# Fitting a minibinder around an exposed helix of a mannose PTS component

An isoleucine juts from a surface helix of the PTS system mannose-specific EIIAB component from Mucispirillum, offering a nonpolar foothold among serines and charged side chains. This protein is the target of a 77-residue minibinder. All structures and binding effects described here come from computation, and none has been measured.

Target sequence: MKHIIYRVDDRFIHGQVLEGWVNYLHIKDIMIVNDIIANDSIRASIYQSTLPSGSKFSVYTVNDFCEKKPYLKNKKKFTLILLGSVDDLLKIKETFSSNIYFNIGCVADITHEVCINDSVFLSLNDFQKLQILSENYDIYFHKVPWEKPVIFSNHKRA

Starting binder: FIDIREMSIKEALELFREALRRYDDEDLLDLFARAVVKRFRSEMSRDELFDYLREEEKKNPYDRRIFRRLLRVLRRQ

Co-folded model of the target and the binder:
């Protein structure tokens, strides 16, 4: 598994993230990219309190994340970057590269137009956006790393 | 932002009061209540904390919801 993980999760930090990703992969560097949470120090403090001792936790606005690219400082360690929606993921598309593991972990769109698995329910619009993204990147749908993923991989022929 | 585990008990309680006013997300509030209880437990035993929270509930009737939530978390331990 690649060391830079972009995970879409509309709950950000919860049991699947803590036990499945942070603990299982020994992730020491956790980031949230979200303009609302970046300006909400109370919510950020709550999330920090749930993480293991010695974890590095940061919250960025979209613009700051794209400008600073903070995940580039240590390529040998796992870095988990959490985003709240498919649209928020696409806002940081200038940072996309082949070194990123794209995970859609937990999304419960109210429309429930497309069901990918038991934790990912998309609008048709978000589904189409991920299909387009899959033309250049592999997209993995699973809650936790040890579950068999549903994979979108529609790369154009070279 | 500040690590709740490093706050004083008074500061953690004040922050939790603000969170209850500000947020309607019960999962987030439960995560926070558990963090606050854990912070208190680093300085006092379960029985000491139980008595403290009950006395604070009596002293502060307008903040009863705060103390009831913390007591509920403590009882589950």
């Amino acid at each position: 598994m690649k060391h830079i993980i972009y995970r879409v999760d509309d709950r950000f930090i919860h049991g699947q993230v803590l036990e499945g990703w942070v603990n299982y992969l020994h992730i020491k560097d956790i980031m949230i990219v979200n303009d609302i949470i970046a300006n909400d120090s109370i919510r950020a403090s709550i999330y920090q309190s749930t993480l293991p001792s010695g974890s590095k936790f940061s919250v960025y606005t979209v613009n700051d994340f794209c400008e600073k690219k903070p995940y580039l400082k240590n390529k040998k360690k796992f870095t988990l970057i959490l985003l709240g929606s498919v649209d928020d993921l696409l806002k940081i598309k200038e940072t996309f590269s082949s070194n990123i593991y794209f995970n859609i972990g937990c999304v419960a769109d109210i429309t429930h137009e497309v069901c990918i698995n038991d934790s990912v329910f998309l609008s048709l619009n978000d589904f189409q956006k991920l299909q387009i993204l899959s033309e250049n990147y592999d997209i993995y749908f699973h809650k936790v790393p040890w579950e068999k993923p549903v994979i979108f991989s529609n790369h154009k022929r070279a | 932002f500040i690590d709740i585990r490093e706050m004083s008990i008074k500061e953690a309680l004040e922050l939790f009061r603000e969170a209850l006013r500000r947020y309607d997300d019960e999962d987030l509030l439960d995560l926070f209540a558990r963090a606050v209880v854990k912070r208190f437990r680093s300085e006092m035993s379960r029985d000491e904390l139980f008595d403290y929270l009950r006395e604070e509930e009596k002293k502060n009737p307008y903040d009863r919801r705060i103390f009831r939530r913390l007591l509920r978390v403590l009882r589950r331990q």

That isoleucine is target I46, midway along a helix running from S41 to T50. The binder meets this helix with its N-terminal loop, its first two helices and the loop between them. Each mutant is made from, and compared with, the working design, meaning the best so far.

## Around the target helix

The first mutant combines R22N and L28R. Binder R22, in helix 1, rests on target I42, while L28, in helix 2, nestles against target R43, I46 and Y47. The result is a large predicted loss, and no reliable bound arrangement emerges. Forcing a charge into the leucine's largely nonpolar seat is a plausible cause, although R22N may share the blame.

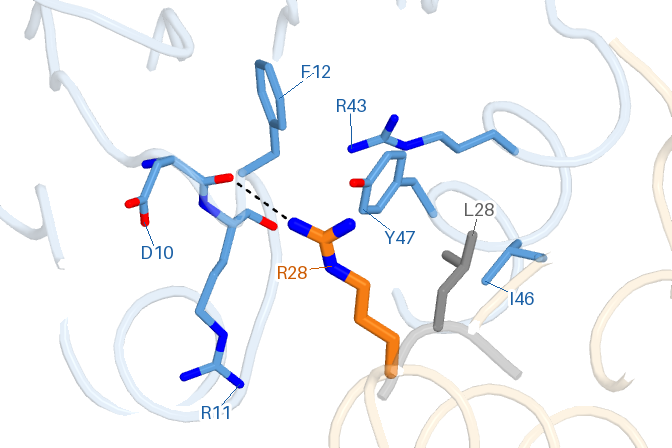
Binder L28R beside target R43, I46 and Y47, with the old side chain gray, the new one orange and target residues blue. Each close-up shows one of several predicted models, with close polar atoms joined by dashes; the text counts only contacts that most of the models share.

F1W enlarges the binder's N-terminal ring, which lies against target S41, A44, S45 and Q48 on the helix and F57 and V59 on a strand. Predicted affinity is about the same, and F1 stays. Tryptophan keeps those neighbours and adds target S58, while binder D3 stops packing against target Q48. The site seems to accept a larger ring without rewarding it.

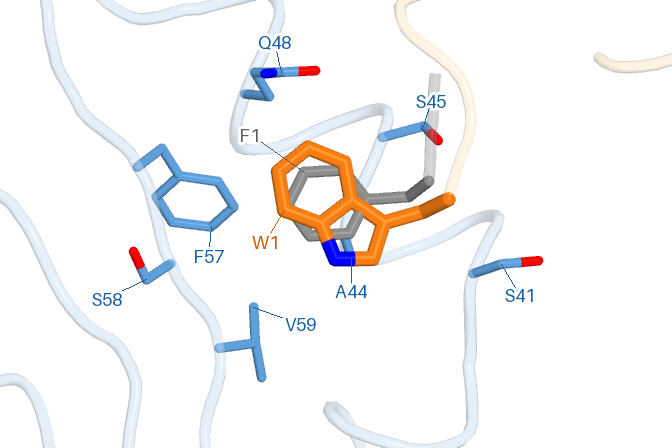
Binder F1W among target A44, S45, Q48, F57, S58 and V59.

R68E reverses a charge in binder helix 4, where the arginine has no lasting contact with the target. The substitution is expected to enhance affinity and enters the working design. The glutamate makes no steady contact either. Elsewhere, binder A35 gains packing against target S49 and binder D3 loses it against target Q48, but these shifts do not clearly explain the gain.

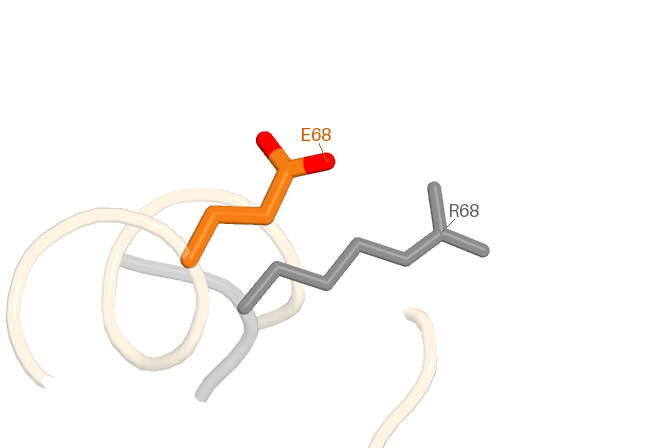
Binder R68E, with no target residue near enough to be drawn.

E18R and A35M change binder residues that touch opposite ends of the target helix, at I42 and S49 respectively. The mutant ranks about level with the working design and is set aside. Methionine reaches target T50 as well as S49, but the arginine only grazes target I42, and binder R22 loses its contact there. Gains and losses may cancel.

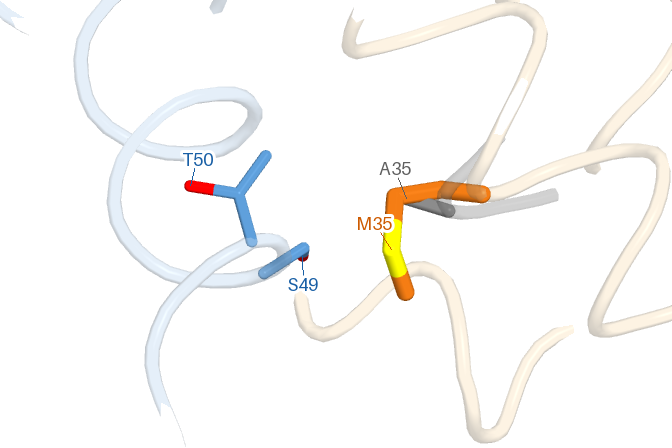
Binder A35M next to target S49 and T50.

A19Y puts a large ring in binder helix 1, where alanine just brushes target I42 and I46. Predicted affinity is lower. Tyrosine does press against both isoleucines, but binder Y23 loses its hydrogen bond to the backbone of target R43. The added bulk may disturb a well-placed neighbour.

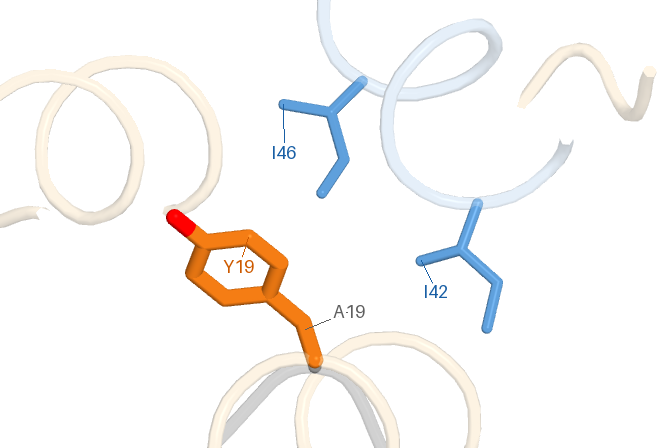
Binder A19Y facing target I42 and I46.

## Binder helix 2 and the flanking contacts

D27E, L28M and L49A arrive together. Binder D27 forms a salt bridge with target R11, binder L28 sits against target R43, I46 and Y47, and binder L49, in helix 3, has no steady target partner. The trio is predicted to strengthen binding, and all are carried forward.

The longer E27 keeps the salt bridge and reaches target H14, while M28 keeps the leucine's partners. Binder Y23 gains contact with target I46, although binder D25 loses its salt bridge to target R43. Extra reach and flexibility may help helix 2 settle, but no single substitution can be credited.

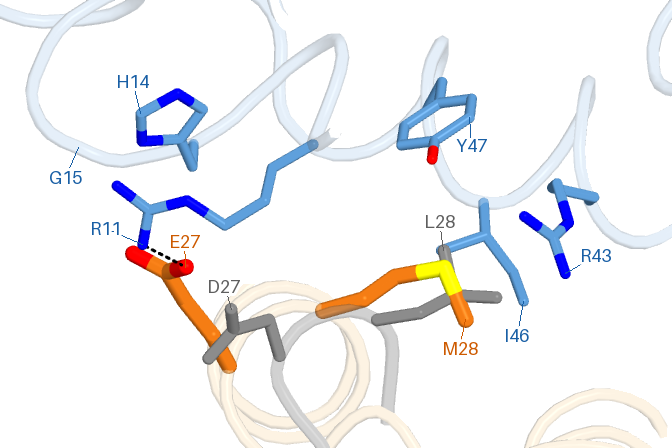
Binder L28M and D27E with target R11, H14, R43, I46 and Y47.

The next mutant carries F1Y, D3E and L15N. Binder F1 spans the target's helix and strand, D3 hydrogen-bonds through its backbone to target Q48, and L15 leans on target I42. It ranks far lower. All the new residues make only glancing contact, and binder R22 and Y23 stop packing against target I42. Added polarity at positions 1 and 15 may spoil nonpolar packing, though the effects cannot be separated.

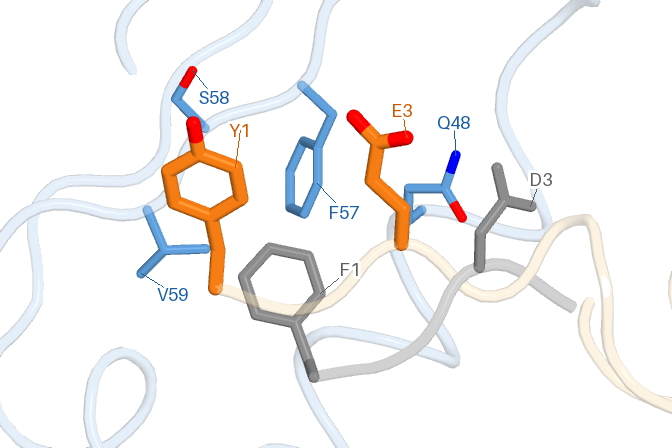
Binder F1Y and D3E near target Q48, F57, S58 and V59, with the old binder laid onto the new pose.

F32L removes a ring from binder helix 2 that covers target I46 and S49. This alone is expected to reduce affinity sharply. Leucine retains only I46, binder M28 parts from target Y47, and binder Y23 loses its hold on target R43. The ring probably helps position the surrounding interface in a way the smaller side chain cannot.

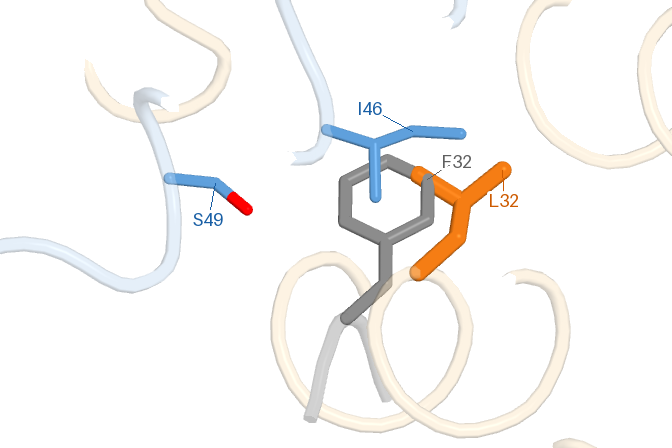
Binder F32L against target I46 and S49.

M28Y introduces a ring where the binder's methionine meets target R43, I46 and Y47. Predicted affinity is far lower, and the binder can no longer be placed with confidence. Since leucine and methionine both fit, this space seems suited to a medium-sized nonpolar chain, with tyrosine too bulky or too polar.

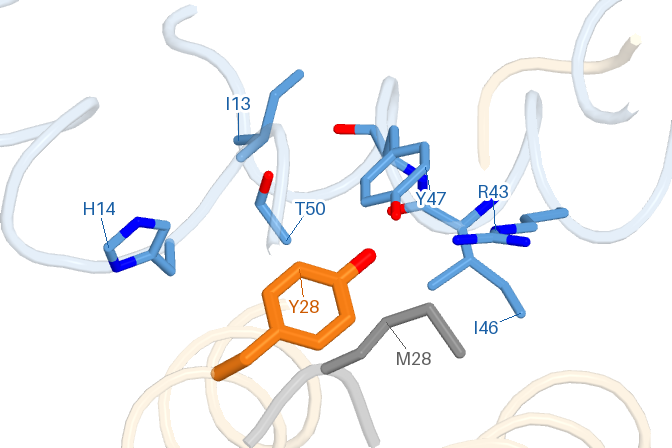
Binder M28Y amid target I13, H14, R43, I46, Y47 and T50.

## The two ends of the target helix

L15V shortens a binder side chain touching target I42, and Y23F removes a hydroxyl. Binder Y23 lies across target D40, I42, R43 and I46, hydrogen-bonding to D40 and the backbone of R43. Together they bring a large predicted loss. Valine has no steady contact, and phenylalanine keeps only the packing on R43 and I46. The missing hydrogen bonds are a likely cause, though L15V may contribute.

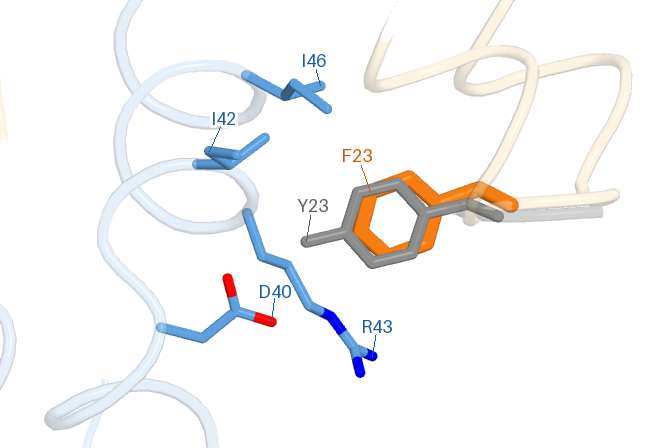
Binder Y23F with target D40, I42, R43 and I46.

Y23D replaces the same tyrosine, this time alongside R5Q, at an arginine that skims target P52 and S53. This mutant ranks far below the working design. Neither new residue holds on to the target, and binder R22 ends up near the like-charged target R43. Aspartate probably suits the site poorly because it lacks the ring and brings negative charge toward target D40, but its effect is not isolated.

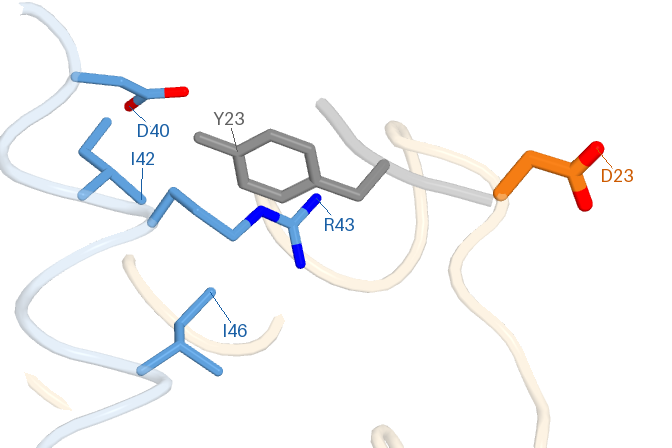
Binder Y23D with target D40, I42, R43 and I46.

R5S and R22E remove two binder arginines, the first lightly touching target P52 and S53 and the second resting on target I42. The pair is predicted to weaken binding greatly. Neither replacement keeps a steady contact, and the binder's N-terminal loop loses its packing on target V59 and its backbone hydrogen bond to target Q48. Shorter reach, lost positive charge or both could be responsible.

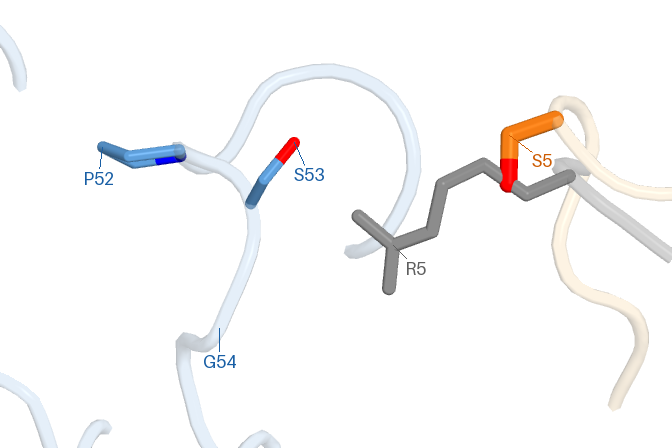
Binder R5S near target P52, S53 and G54.

I2L and R5K both alter that N-terminal loop, where the backbone of I2 bonds to target S45 and R5 grazes target P52 and S53. The outcome is a predicted gain, and both join the working design. L2 preserves the backbone bond, while K5 hydrogen-bonds to the backbone of target S49 and L51 and lies against S53. Binder I4 gains a backbone bond to target S49 as binder D3 loses its own to target Q48. Lysine plausibly suits the carbonyl oxygens left exposed where a helix ends, although I2L may also help.

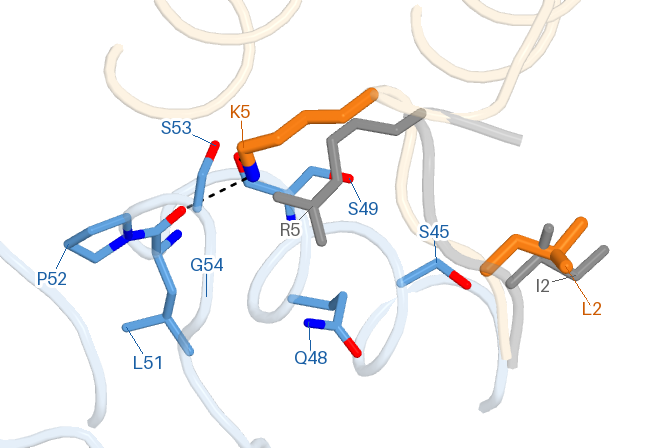
Binder R5K and I2L along target S45, Q48, S49, L51 and S53.

## Binder helix 1 and the adjoining loop

E18N shortens and neutralizes a binder side chain that now touches target I42. It is expected to reduce affinity. Asparagine loses that contact, and farther away binder I4 and K5 lose their hydrogen bonds to target S49, and K5 its bond to target L51. The substitution may shift how the whole binder sits.

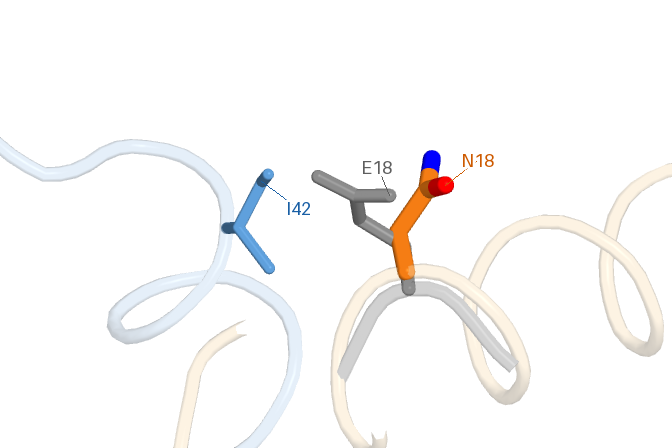
Binder E18N beside target I42.

L15I moves the branch point of a binder leucine that at this stage only brushes target I42 and S45. The mutant ranks lower. Isoleucine grazes I42 alone, a difference too small to explain much. Branching next to the backbone is generally less favorable in helices, which may matter here.

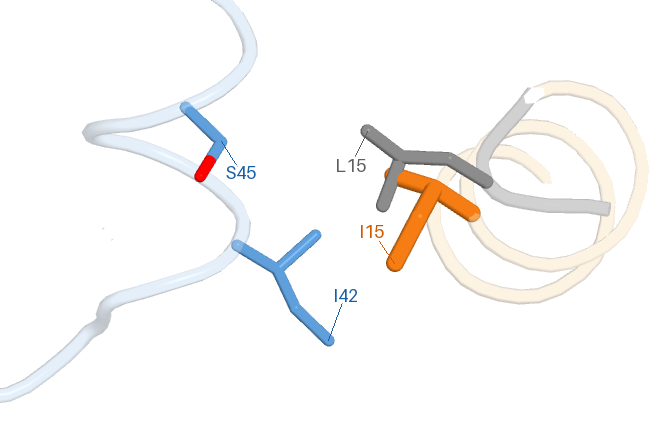
Binder L15I near target I42 and S45.

L15F exchanges the same lightly engaged leucine for a ring. Predicted affinity is higher, and the substitution is kept. F15 settles against target S45, binder K5 adds a hydrogen bond to the backbone of target Q48, and binder D25 regains its salt bridge with target R43. Some packing on target S41 and I42 is lost. The ring may fill a gap that the smaller residues tried here leave open.

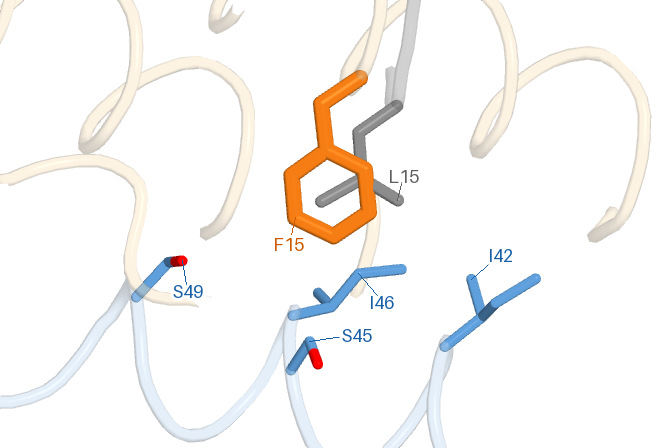
Binder L15F with target I42, S45, I46 and S49.

E18D shortens a binder residue now in faint contact with target I42, while D25K reverses the charge paired with target R43. The combination is predicted to weaken binding. D18 has no steady contact, K25 lies against R43 with their positive charges close, and binder M28 loses contact with that arginine. Repulsion is a reasonable explanation, but shortening position 18 may also cost something, as E18N suggests.

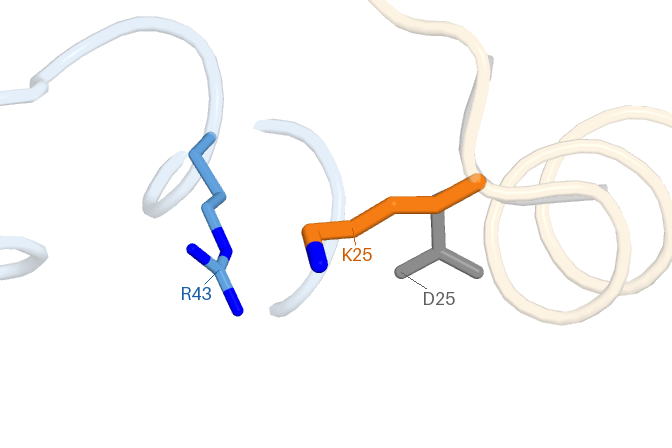
Binder D25K beside target R43.

## The assembled interface

The best design overall is the one produced by L15F, carrying I2L, R5K, L15F, D27E, L28M, L49A and R68E. It ranks far higher than the starting binder, and its interface is predicted with confidence.

Final binder: FLDIKEMSIKEALEFFREALRRYDDEEMLDLFARAVVKRFRSEMSRDEAFDYLREEEKKNPYDRRIFERLLRVLRRQ

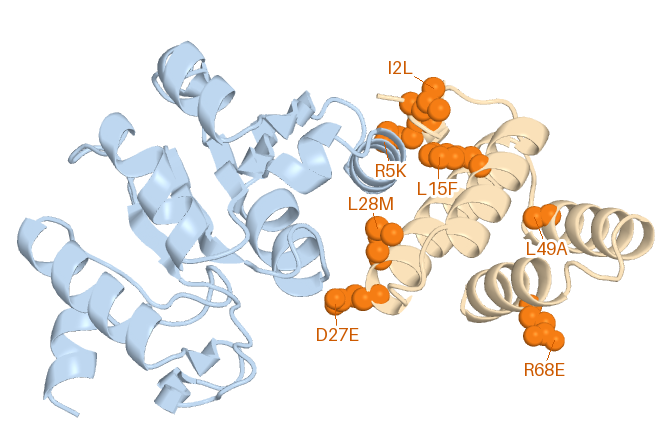
The whole final complex, with the target pale blue, the binder pale orange and side chains that differ from the start as orange spheres.

The predictions favor a binder that surrounds target I46 with a medium-sized nonpolar side chain at position 28, phenylalanine at 32 and tyrosine at 23, which also hydrogen-bonds to target D40 and the R43 backbone. They favor phenylalanine at binder position 15, against target S45, and either phenylalanine or tryptophan at position 1, between the target's helix and strand.

Around this core, the preferred design has lysine at position 5 for the backbone at the target helix's end, acidic residues at 25 and 27 for target R43 and R11, and long side chains at 18 and 22 near target I42. Glutamate is preferred to arginine at binder position 68, for reasons the contacts leave open.

The predictions argue against tyrosine at binder positions 19 and 28, leucine at 32, isoleucine at 15 and asparagine at 18. Less certainly, because these substitutions come in combinations, they also discourage positive charge at 25 or 28, short polar residues at 5 or 22, and removal of the hydroxyl or ring of Y23.